The target is a transglutaminase-like putative cysteine protease from Actinomycetes, or possibly one domain of it.

Target sequence: MADSKVPELQALAPVADYLFGDDVVQTDDPGVRSIADRLLGESVDRTDYARRAFEFVRDEVAHSWDADDPRVTVTAGEVLESRVGLCYAKSHLLTAVLRVGGVPTALCYQWLVDDGYYMLHGLVAVSLEGRWHRLDARGNKAGVDAQFDLDVERLAWPVRPELGERDFPTLHVSPPPQVIRALRSVDDIRSLATGGLGVLPDPEPGNSPYVADSETVNVGRVSSTDS

Starting minibinder sequence: MRKRKGKSWEEYTLEELEELFEEIKEEAEDPDELFALVKELFREYGVPDSGARKIFREFEKRGLLDDLFSSGRGFFSRN

The predicted pose of the binder on its target:
């Protein structure tokens, strides 16, 4: 059977670059290090650590919309302190925790459709057992059953190509600046533009951040498509 | 097994850090274990990630990471 559901993921850098933090993926944050230390101490190996970190973020950090919490968190430390975040922010925390423990971890994205609007969804990928595996710690609810599974990918929402949804294959070392600017442009998640898709740009890997003001977002239009 | 205390990571030369890295490389059984051991070492020595990234960049410039990627011992990178 040749049904490939997972895109061919594309690293932008040597795998070692996905082990270090930045001012958003804050591997140096004391709280982040404290959580990582605890999970490392409980784990029997690297895969067990990755599973525990995934489950911690999935289950103990509420998704902003599920919790009806308007705060906009961005950095790993903010997310850990508040225990709430959008999918992008939760991915920043998960990436930071995993990288502290020596698991190369990338940020990645999907273009999904909700009620006729495109929206960007953020998740991560980890390098384990010689390949990249996507993990989605968005948070479970009715109709969403994301799991840690290195054999069969279990995301919150697998793409539906017939609706124009797509996986972005790019594995980012750091969050795209356009995503960060969008999150920091508001104080309330309800102020993000319509459908949660507003100013969150397409994280196209071939484009440098120098064109952030010219982002293109296809809101309310299903491309004619084709084939 | 590496245990050092009281010495600032800035006091180590790049050659000393390279020696420690090579020793860990010989100890690790696969690349994933190598990454975990390296991050553990940097944490033990108090190296912040900003410093650790610079050290890895210097190792890359010297070709020290090429063996891990070109040998194909379980590393995965799609470029």
């Amino acid at each position: 059977m040749a049904d490939s559901k997972v895109p061919e993921l594309q690293a932008l850098a040597p795998v070692a670059d996905y082990l270090f933090g930045d001012d958003v993926v804050q591997t140096d944050d004391p709280g982040v290090r404290s959580i990582a230390d605890r999970l490392l101490g409980e784990s029997v190996d690297r895969t067990d650590y990755a599973r525990r970190a995934f489950e911690f973020v999935r289950d103990e950090v509420a998704h902003s919309w599920d919790a009806d919490d308007p705060r906009v968190t961005v950095t790993a430390g903010e997310v850990l302190e508040s225990r709430v975040g959008l999918c992008y922010a939760k991915s920043h925390l998960l990436t930071a925790v995993l990288r502290v423990g020596g698991v190369p971890t990338a940020l990645c994205y999907q273009w999904l459709v909700d009620d006729g609007y495109y929206m960007l969804h953020g998740l991560v990928a980890v390098s384990l057992e010689g390949r990249w595996h996507r993990l989605d710690a968005r948070g479970n609810k009715a109709g969403v059953d994301a799991q840690f599974d290195l054999d069969v990918e279990r995301l919150a929402w697998p793409v539906r190509p017939e609706l124009g949804e797509r996986d972005f294959p790019t594995l980012h070392v750091s969050p795209p600046p356009q995503v960060i600017r969008a999150l920091r442009s508001v104080d309330d998640i309800r102020s993000l533009a319509t459908g949660g898709l507003g100013v969150l740009p397409d994280p196209e890997p071939g484009n440098s951040p120098y064109v952030a003001d010219s982002e293109t977002v296809n809101v309310g239009r299903v491309s004619s498509t084709d084939s | 097994m590496r245990k050092r205390k009281g010495k600032s990571w800035e006091e180590y030369t790049l050659e000393e850090l390279e020696e420690l890295f090579e020793e860990i490389k010989e100890e690790a059984e696969d690349p994933d274990e190598l990454f975990a051991l390296v991050k553990e070492l940097f944490r033990e020595y108090g190296v912040p990630d900003s410093g650790a990234r610079k050290i890895f960049r210097e190792f890359e410039k010297r070709g020290l990471l090429d063996d891990l990627f070109s040998s194909g011992r379980g590393f995965f990178s799609r470029n």

All structures here are computed, and the effects on binding are estimates that no experiment has tested.

The first round gives the binder glutamine in place of Asp30, aspartate in place of Pro48 and isoleucine in place of Phe76. Predicted affinity decreases, and no reliable pose emerges. These loop residues make at most glancing contact with the target, so lost contacts hardly explain the result. The starting design remains the template.

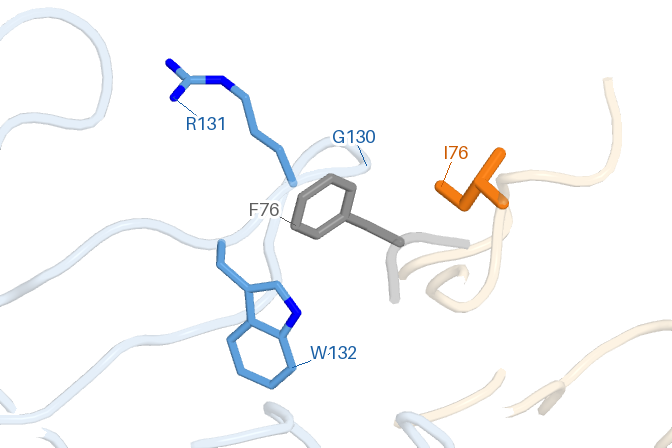
Isoleucine (orange) in place of Phe76 (gray), overlaid on the earlier pose, with target Gly130, Arg131 and Trp132 (blue). Here and below, any dashes link polar atoms that lie close in one sampled model; the text goes by what most predictions agree on, which may be fewer bonds.

With leucine in place of Phe35 and histidine in place of Ala36, both in helix 2, predicted binding is essentially unchanged. Leucine keeps the ring's contacts with target Val15 and Leu19 but loses Ala16 and Pro104. Histidine rests against target Arg46 and hydrogen-bonds to the Gly101 backbone. Loss and gain may cancel, and neither replacement is kept.

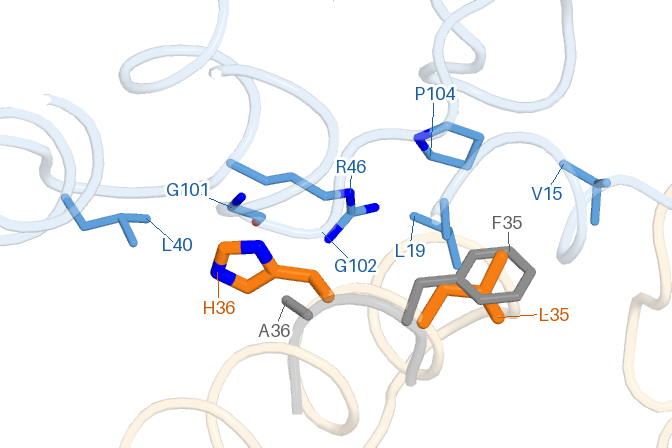
Leucine at 35 and histidine at 36, with target Val15, Leu19, Arg46 and Gly101.

Round three puts glutamate in place of both Asp32 and Asp49, and leucine in place of both Phe35 and Ala36. The variant is predicted to bind far worse and has no dependable pose. In the template, Asp49 of helix 3 hydrogen-bonds to target Gly21, Thr27 and Asp28, and a longer side chain may not fit there.

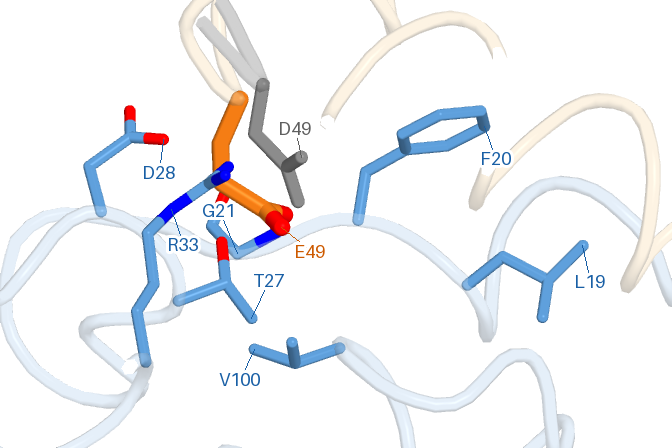
Glutamate at 49, overlaid on the earlier pose, with target Gly21, Thr27 and Asp28.

Next come aspartate in place of Ala36, serine in place of Asp49 and leucine in place of Asn79. Predicted binding is much weaker, with the placement uncertain. Ala36 lies by target Gly101 and Gly102, whose backbone might suit a negative charge poorly, but the cause is not isolated.

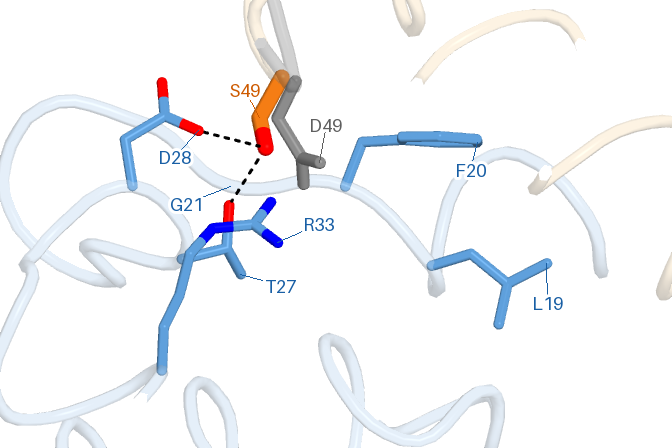
Serine at 49, with target Phe20, Gly21, Thr27 and Asp28.

Alanine in place of both Pro48 and Asp49, glutamate in place of Arg53 and valine in place of Asn79 are predicted to diminish binding sharply. No pose can be trusted. Alanine's side chain cannot hydrogen-bond, and glutamate cannot donate a bond to the target Gly21 backbone as Arg53 does, so helix 3 probably loses its polar anchors.

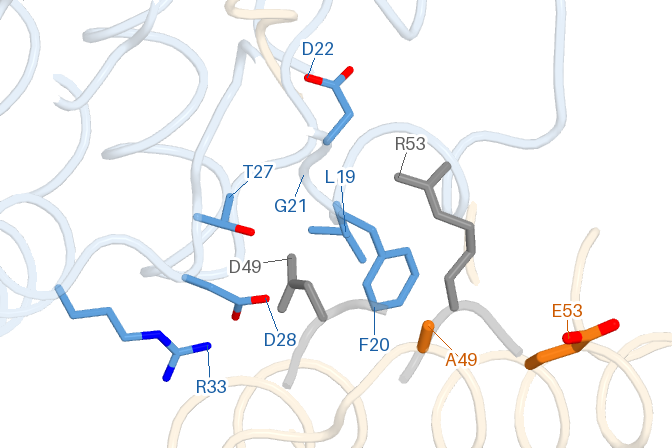
Alanine at 49 and glutamate at 53, overlaid on the earlier pose, with target Phe20, Gly21 and Thr27.

Round six introduces methionine in place of Phe35, arginine in place of Val47, and leucine in place of both Phe56 and Phe76. Predicted affinity decreases steeply, leaving the pose unresolved. The rings at 35 and 56 cover a nonpolar patch running from target Val15 to Phe20, and Val47 lies near target Arg33. Poorer packing and charge repulsion are both plausible.

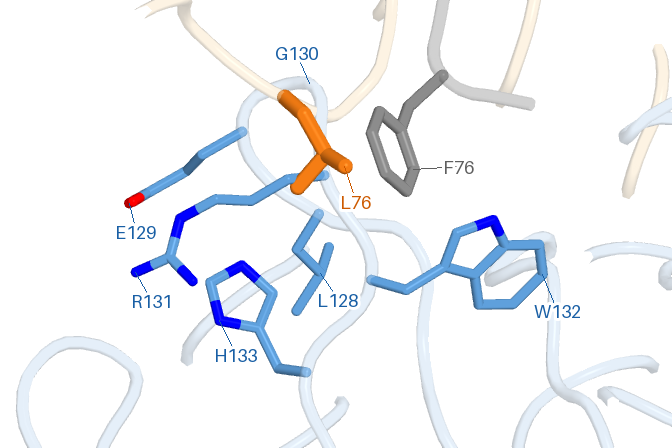
Leucine at 76, overlaid on the earlier pose, with target Gly130, Arg131 and Trp132.

Round seven combines asparagine in place of Asp30, glutamate in place of Asp32, valine in place of Lys39 and aspartate in place of Glu60. Predicted binding is stronger. Glu32 preserves the hydrogen bond to the target Glu129 backbone and also reaches Arg46 and Leu128. Val39 gives up lysine's hydrogen bond but still meets target Leu19 and Gly102, a largely nonpolar spot that may prefer an uncharged side chain. Asp60 settles against target Pro14, while Asn30 has no lasting contact. The credit cannot be divided, and all four enter the template.

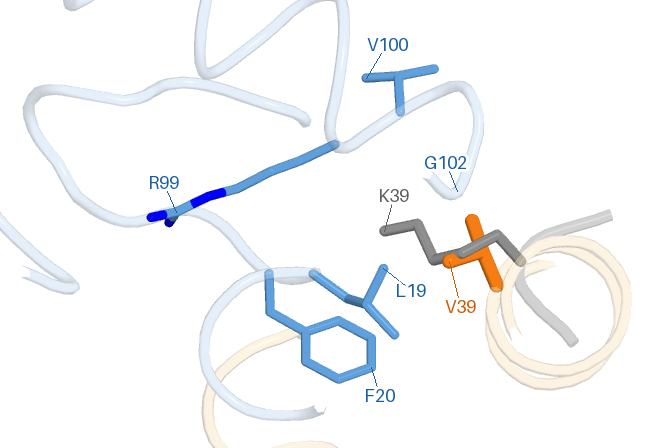
Valine in place of Lys39, with target Leu19, Val100 and Gly102.

The next variant has proline in place of Leu14, asparagine in place of Arg43, and glutamate in place of both Asp49 and Asp60. It is predicted to bind much worse and cannot be placed reliably. Proline may disrupt helix 1, asparagine may be too short for Arg43's hydrogen bond to the target Val100 backbone, and position 49 is lengthened again.

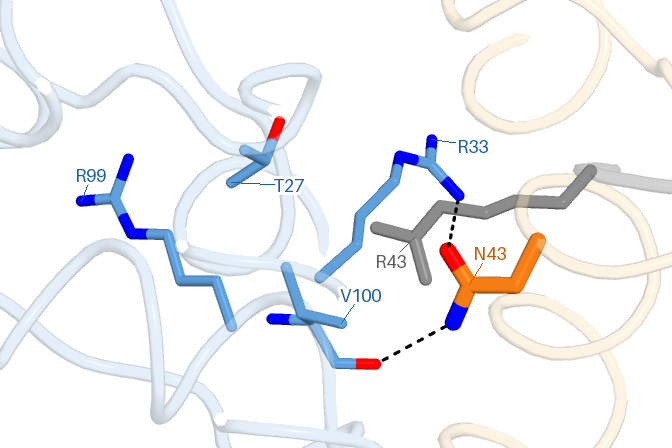
Asparagine at 43, with target Arg33, Arg99 and Val100.

Round nine sets glutamine in place of each of Phe35, Arg53 and Phe56, and serine in place of Ala52. Predicted affinity decreases greatly, with no credible pose. Phe35 covers target Val15, Leu19 and Pro104, and the other three surround target Phe20. Polar substitutes probably bury these hydrophobic surfaces poorly.

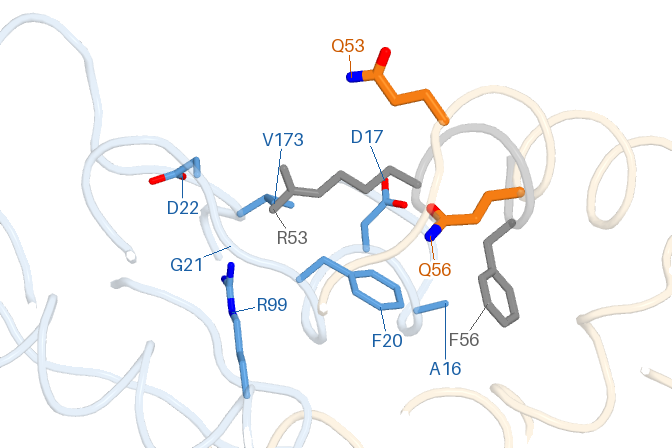
Glutamines at 53 and 56, overlaid on the earlier pose, with target Ala16, Asp17 and Phe20.

With isoleucine in place of Arg53 and valine in place of Asn79, predicted binding is weaker. Isoleucine still touches target Phe20 but forfeits arginine's hydrogen bonds to the backbone of target Asp17, Phe20 and Gly21. Since position 79 has no stable contact before or after, those bonds are the likelier cause, and they seem to outweigh arginine's unfavorable proximity to target Arg99.

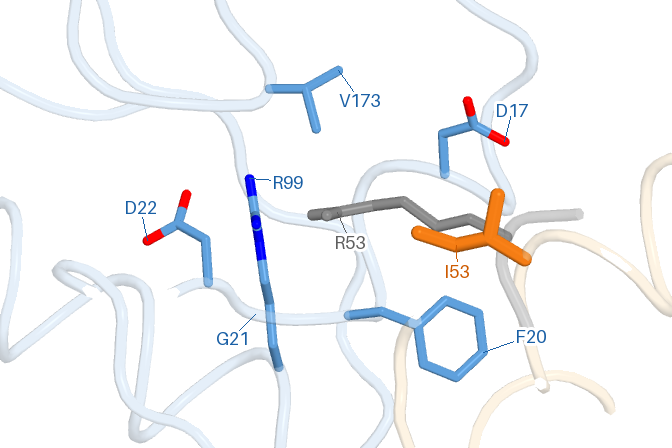
Isoleucine at 53, with target Asp17, Phe20, Gly21 and Arg99.

Round eleven brings glutamine in place of Phe42, leucine in place of Phe56, lysine in place of Arg57 and histidine in place of Phe76. The set is predicted to diminish binding severely, and the pose is doubtful. It removes two rings that flank target Phe20 and alters the salt bridge partner of target Asp17. Thinner cover over Phe20 is a reasonable suspect.

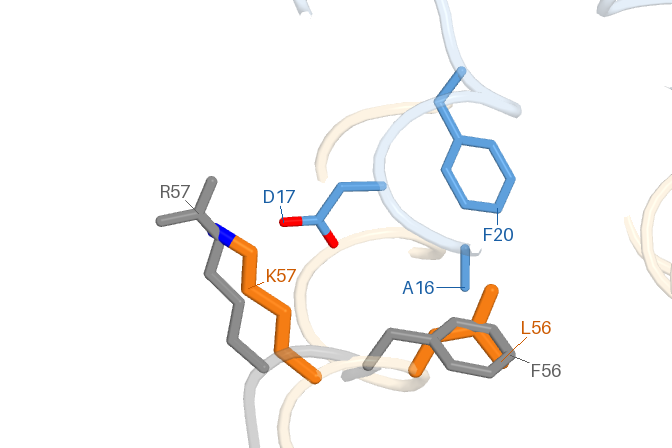
Leucine at 56 and lysine at 57, with target Ala16, Asp17 and Phe20.

Histidine in place of Glu32, glutamine in place of Val39, isoleucine in place of Arg53 and tryptophan in place of Asn79 make predicted binding far weaker, without a settled pose. Beyond losing Arg53, this variant disturbs the bond to target Glu129 and puts a polar group beside target Leu19, which may deepen the loss.

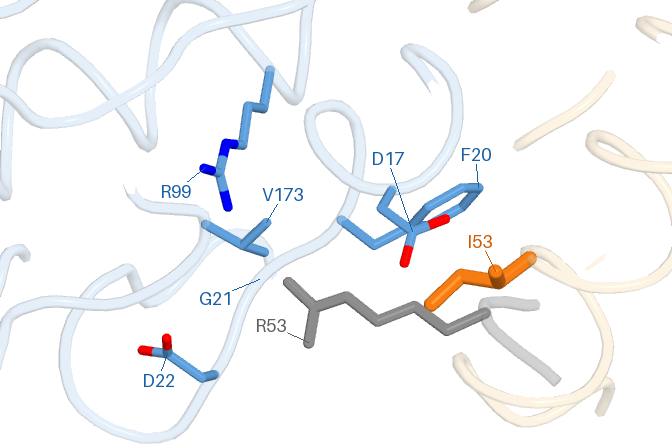
Isoleucine at 53, with target Asp17, Phe20 and Gly21.

Round thirteen pairs valine in place of Glu32 with isoleucine in place of Asp49. Predicted affinity decreases drastically, and the pose is unreliable. Neither side chain can hydrogen-bond, which probably loosens the hold on target Glu129 at one site and on Gly21 and Thr27 at the other.

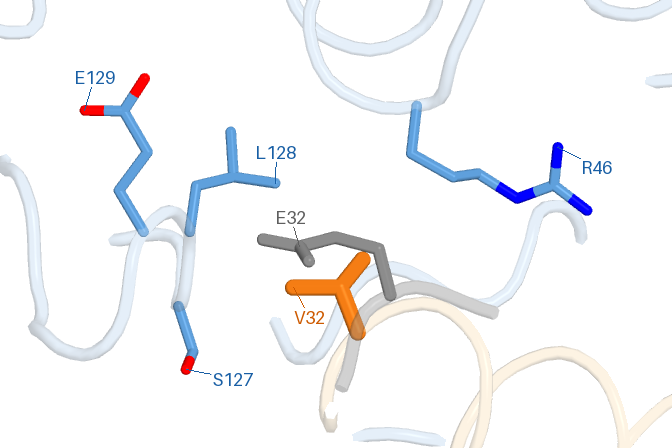
Valine at 32, overlaid on the earlier pose, with target Arg46, Leu128 and Glu129.

Given asparagine in place of Phe35 and histidine in place of Asp49, the binder is predicted to bind far worse, again with no firm placement. Asparagine offers little to target Val15 and Leu19, and histidine may be too bulky beside target Gly21 and Thr27.

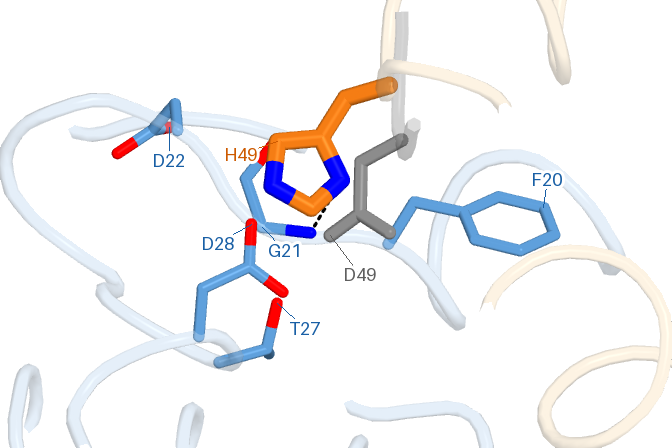
Histidine at 49, with target Phe20, Gly21 and Thr27.

Round fifteen tries serine in place of Asp49 with glutamate in place of Phe69. The pair is predicted to boost binding and joins the template. Serine keeps the hydrogen bonds to target Gly21 and Thr27 and also bonds to Asp28, where a neutral hydroxyl should fit better than another acid. Glu69 touches target Pro14, which Asp60 leaves. Binder Glu40 gains a salt bridge to target Arg46, while Arg57 loses its bridge to target Asp17. Serine's own share is unknown, but its poor showing in round four may reflect the accompanying replacements or the older template.

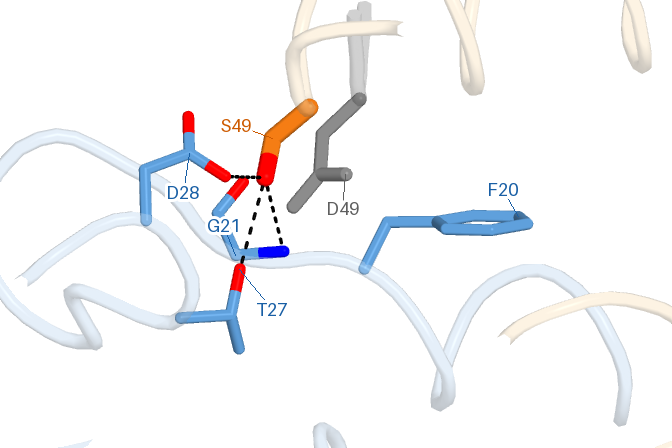
Serine at 49, with target Gly21, Thr27 and Asp28.

Round sixteen uses tyrosine in place of Glu40, alanine in place of Ser49, lysine in place of Arg53 and leucine in place of Phe56. Predicted binding is much weaker, and no convincing pose results. The bridge to target Arg46 and the serine hydroxyl are both removed, and lysine probably cannot reproduce arginine's spread of backbone hydrogen bonds.

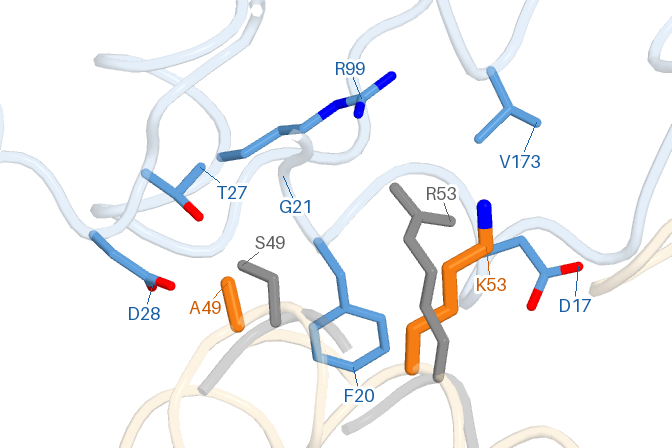
Lysine at 53 and alanine at 49, overlaid on the earlier pose, with target Phe20, Gly21 and Thr27.

With aspartate in place of Glu32, methionine in place of Phe56 and asparagine in place of Ser77, predicted affinity increases. The restored Asp32 bonds to the target Glu129 backbone and lies against Leu128. Met56 retains target Phe20 but loses Ala16, Asn77 only grazes target Ala11, and binder Ala36 now meets target Arg46. These modest shifts do not clearly explain the gain. All three replacements are kept.

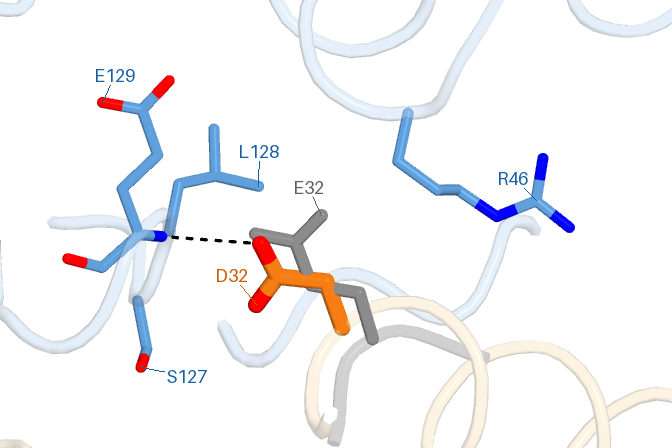
Aspartate at 32, with target Arg46, Leu128 and Glu129.

This last template is the best design overall, with a confidently modeled interface and far stronger predicted binding than the start.

Final sequence: MRKRKGKSWEEYTLEELEELFEEIKEEAENPDELFALVVELFREYGVPSSGARKIMREFDKRGLLDDLESSGRGFFNRN

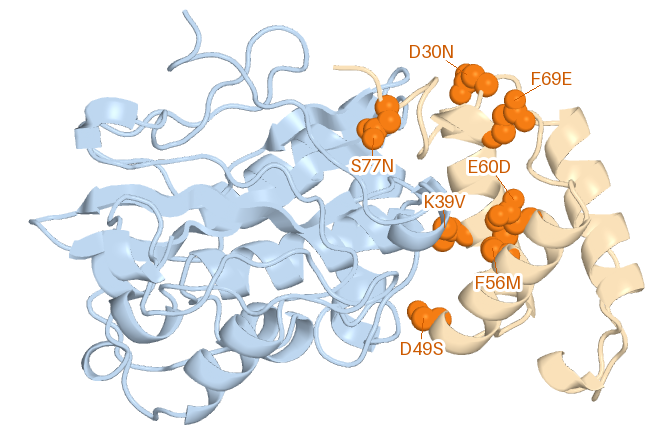
The final complex, with the target pale blue, the binder pale orange and side chains that differ from the start as orange spheres.

For this target, the predictions favor nonpolar cover over two neighboring patches. Binder Phe35 and Val39 cover target Leu19 and its surroundings, while binder Phe42, Ala52 and Met56 enclose target Phe20. Around these patches they favor an acid at binder position 32 for the target Glu129 backbone, a small hydrogen-bonding residue such as serine at 49 for Gly21 and Thr27, and arginine at 53 for the backbone of Asp17, Phe20 and Gly21. Binder Glu40 and Arg43 add salt bridges to target Arg46 and Asp37. The predictions disfavor polar residues at 35, 42 and 56, leucine at 56, longer or nonpolar residues at 49, and the loss of Arg53 or the acid at 32, although each was tested only alongside other replacements.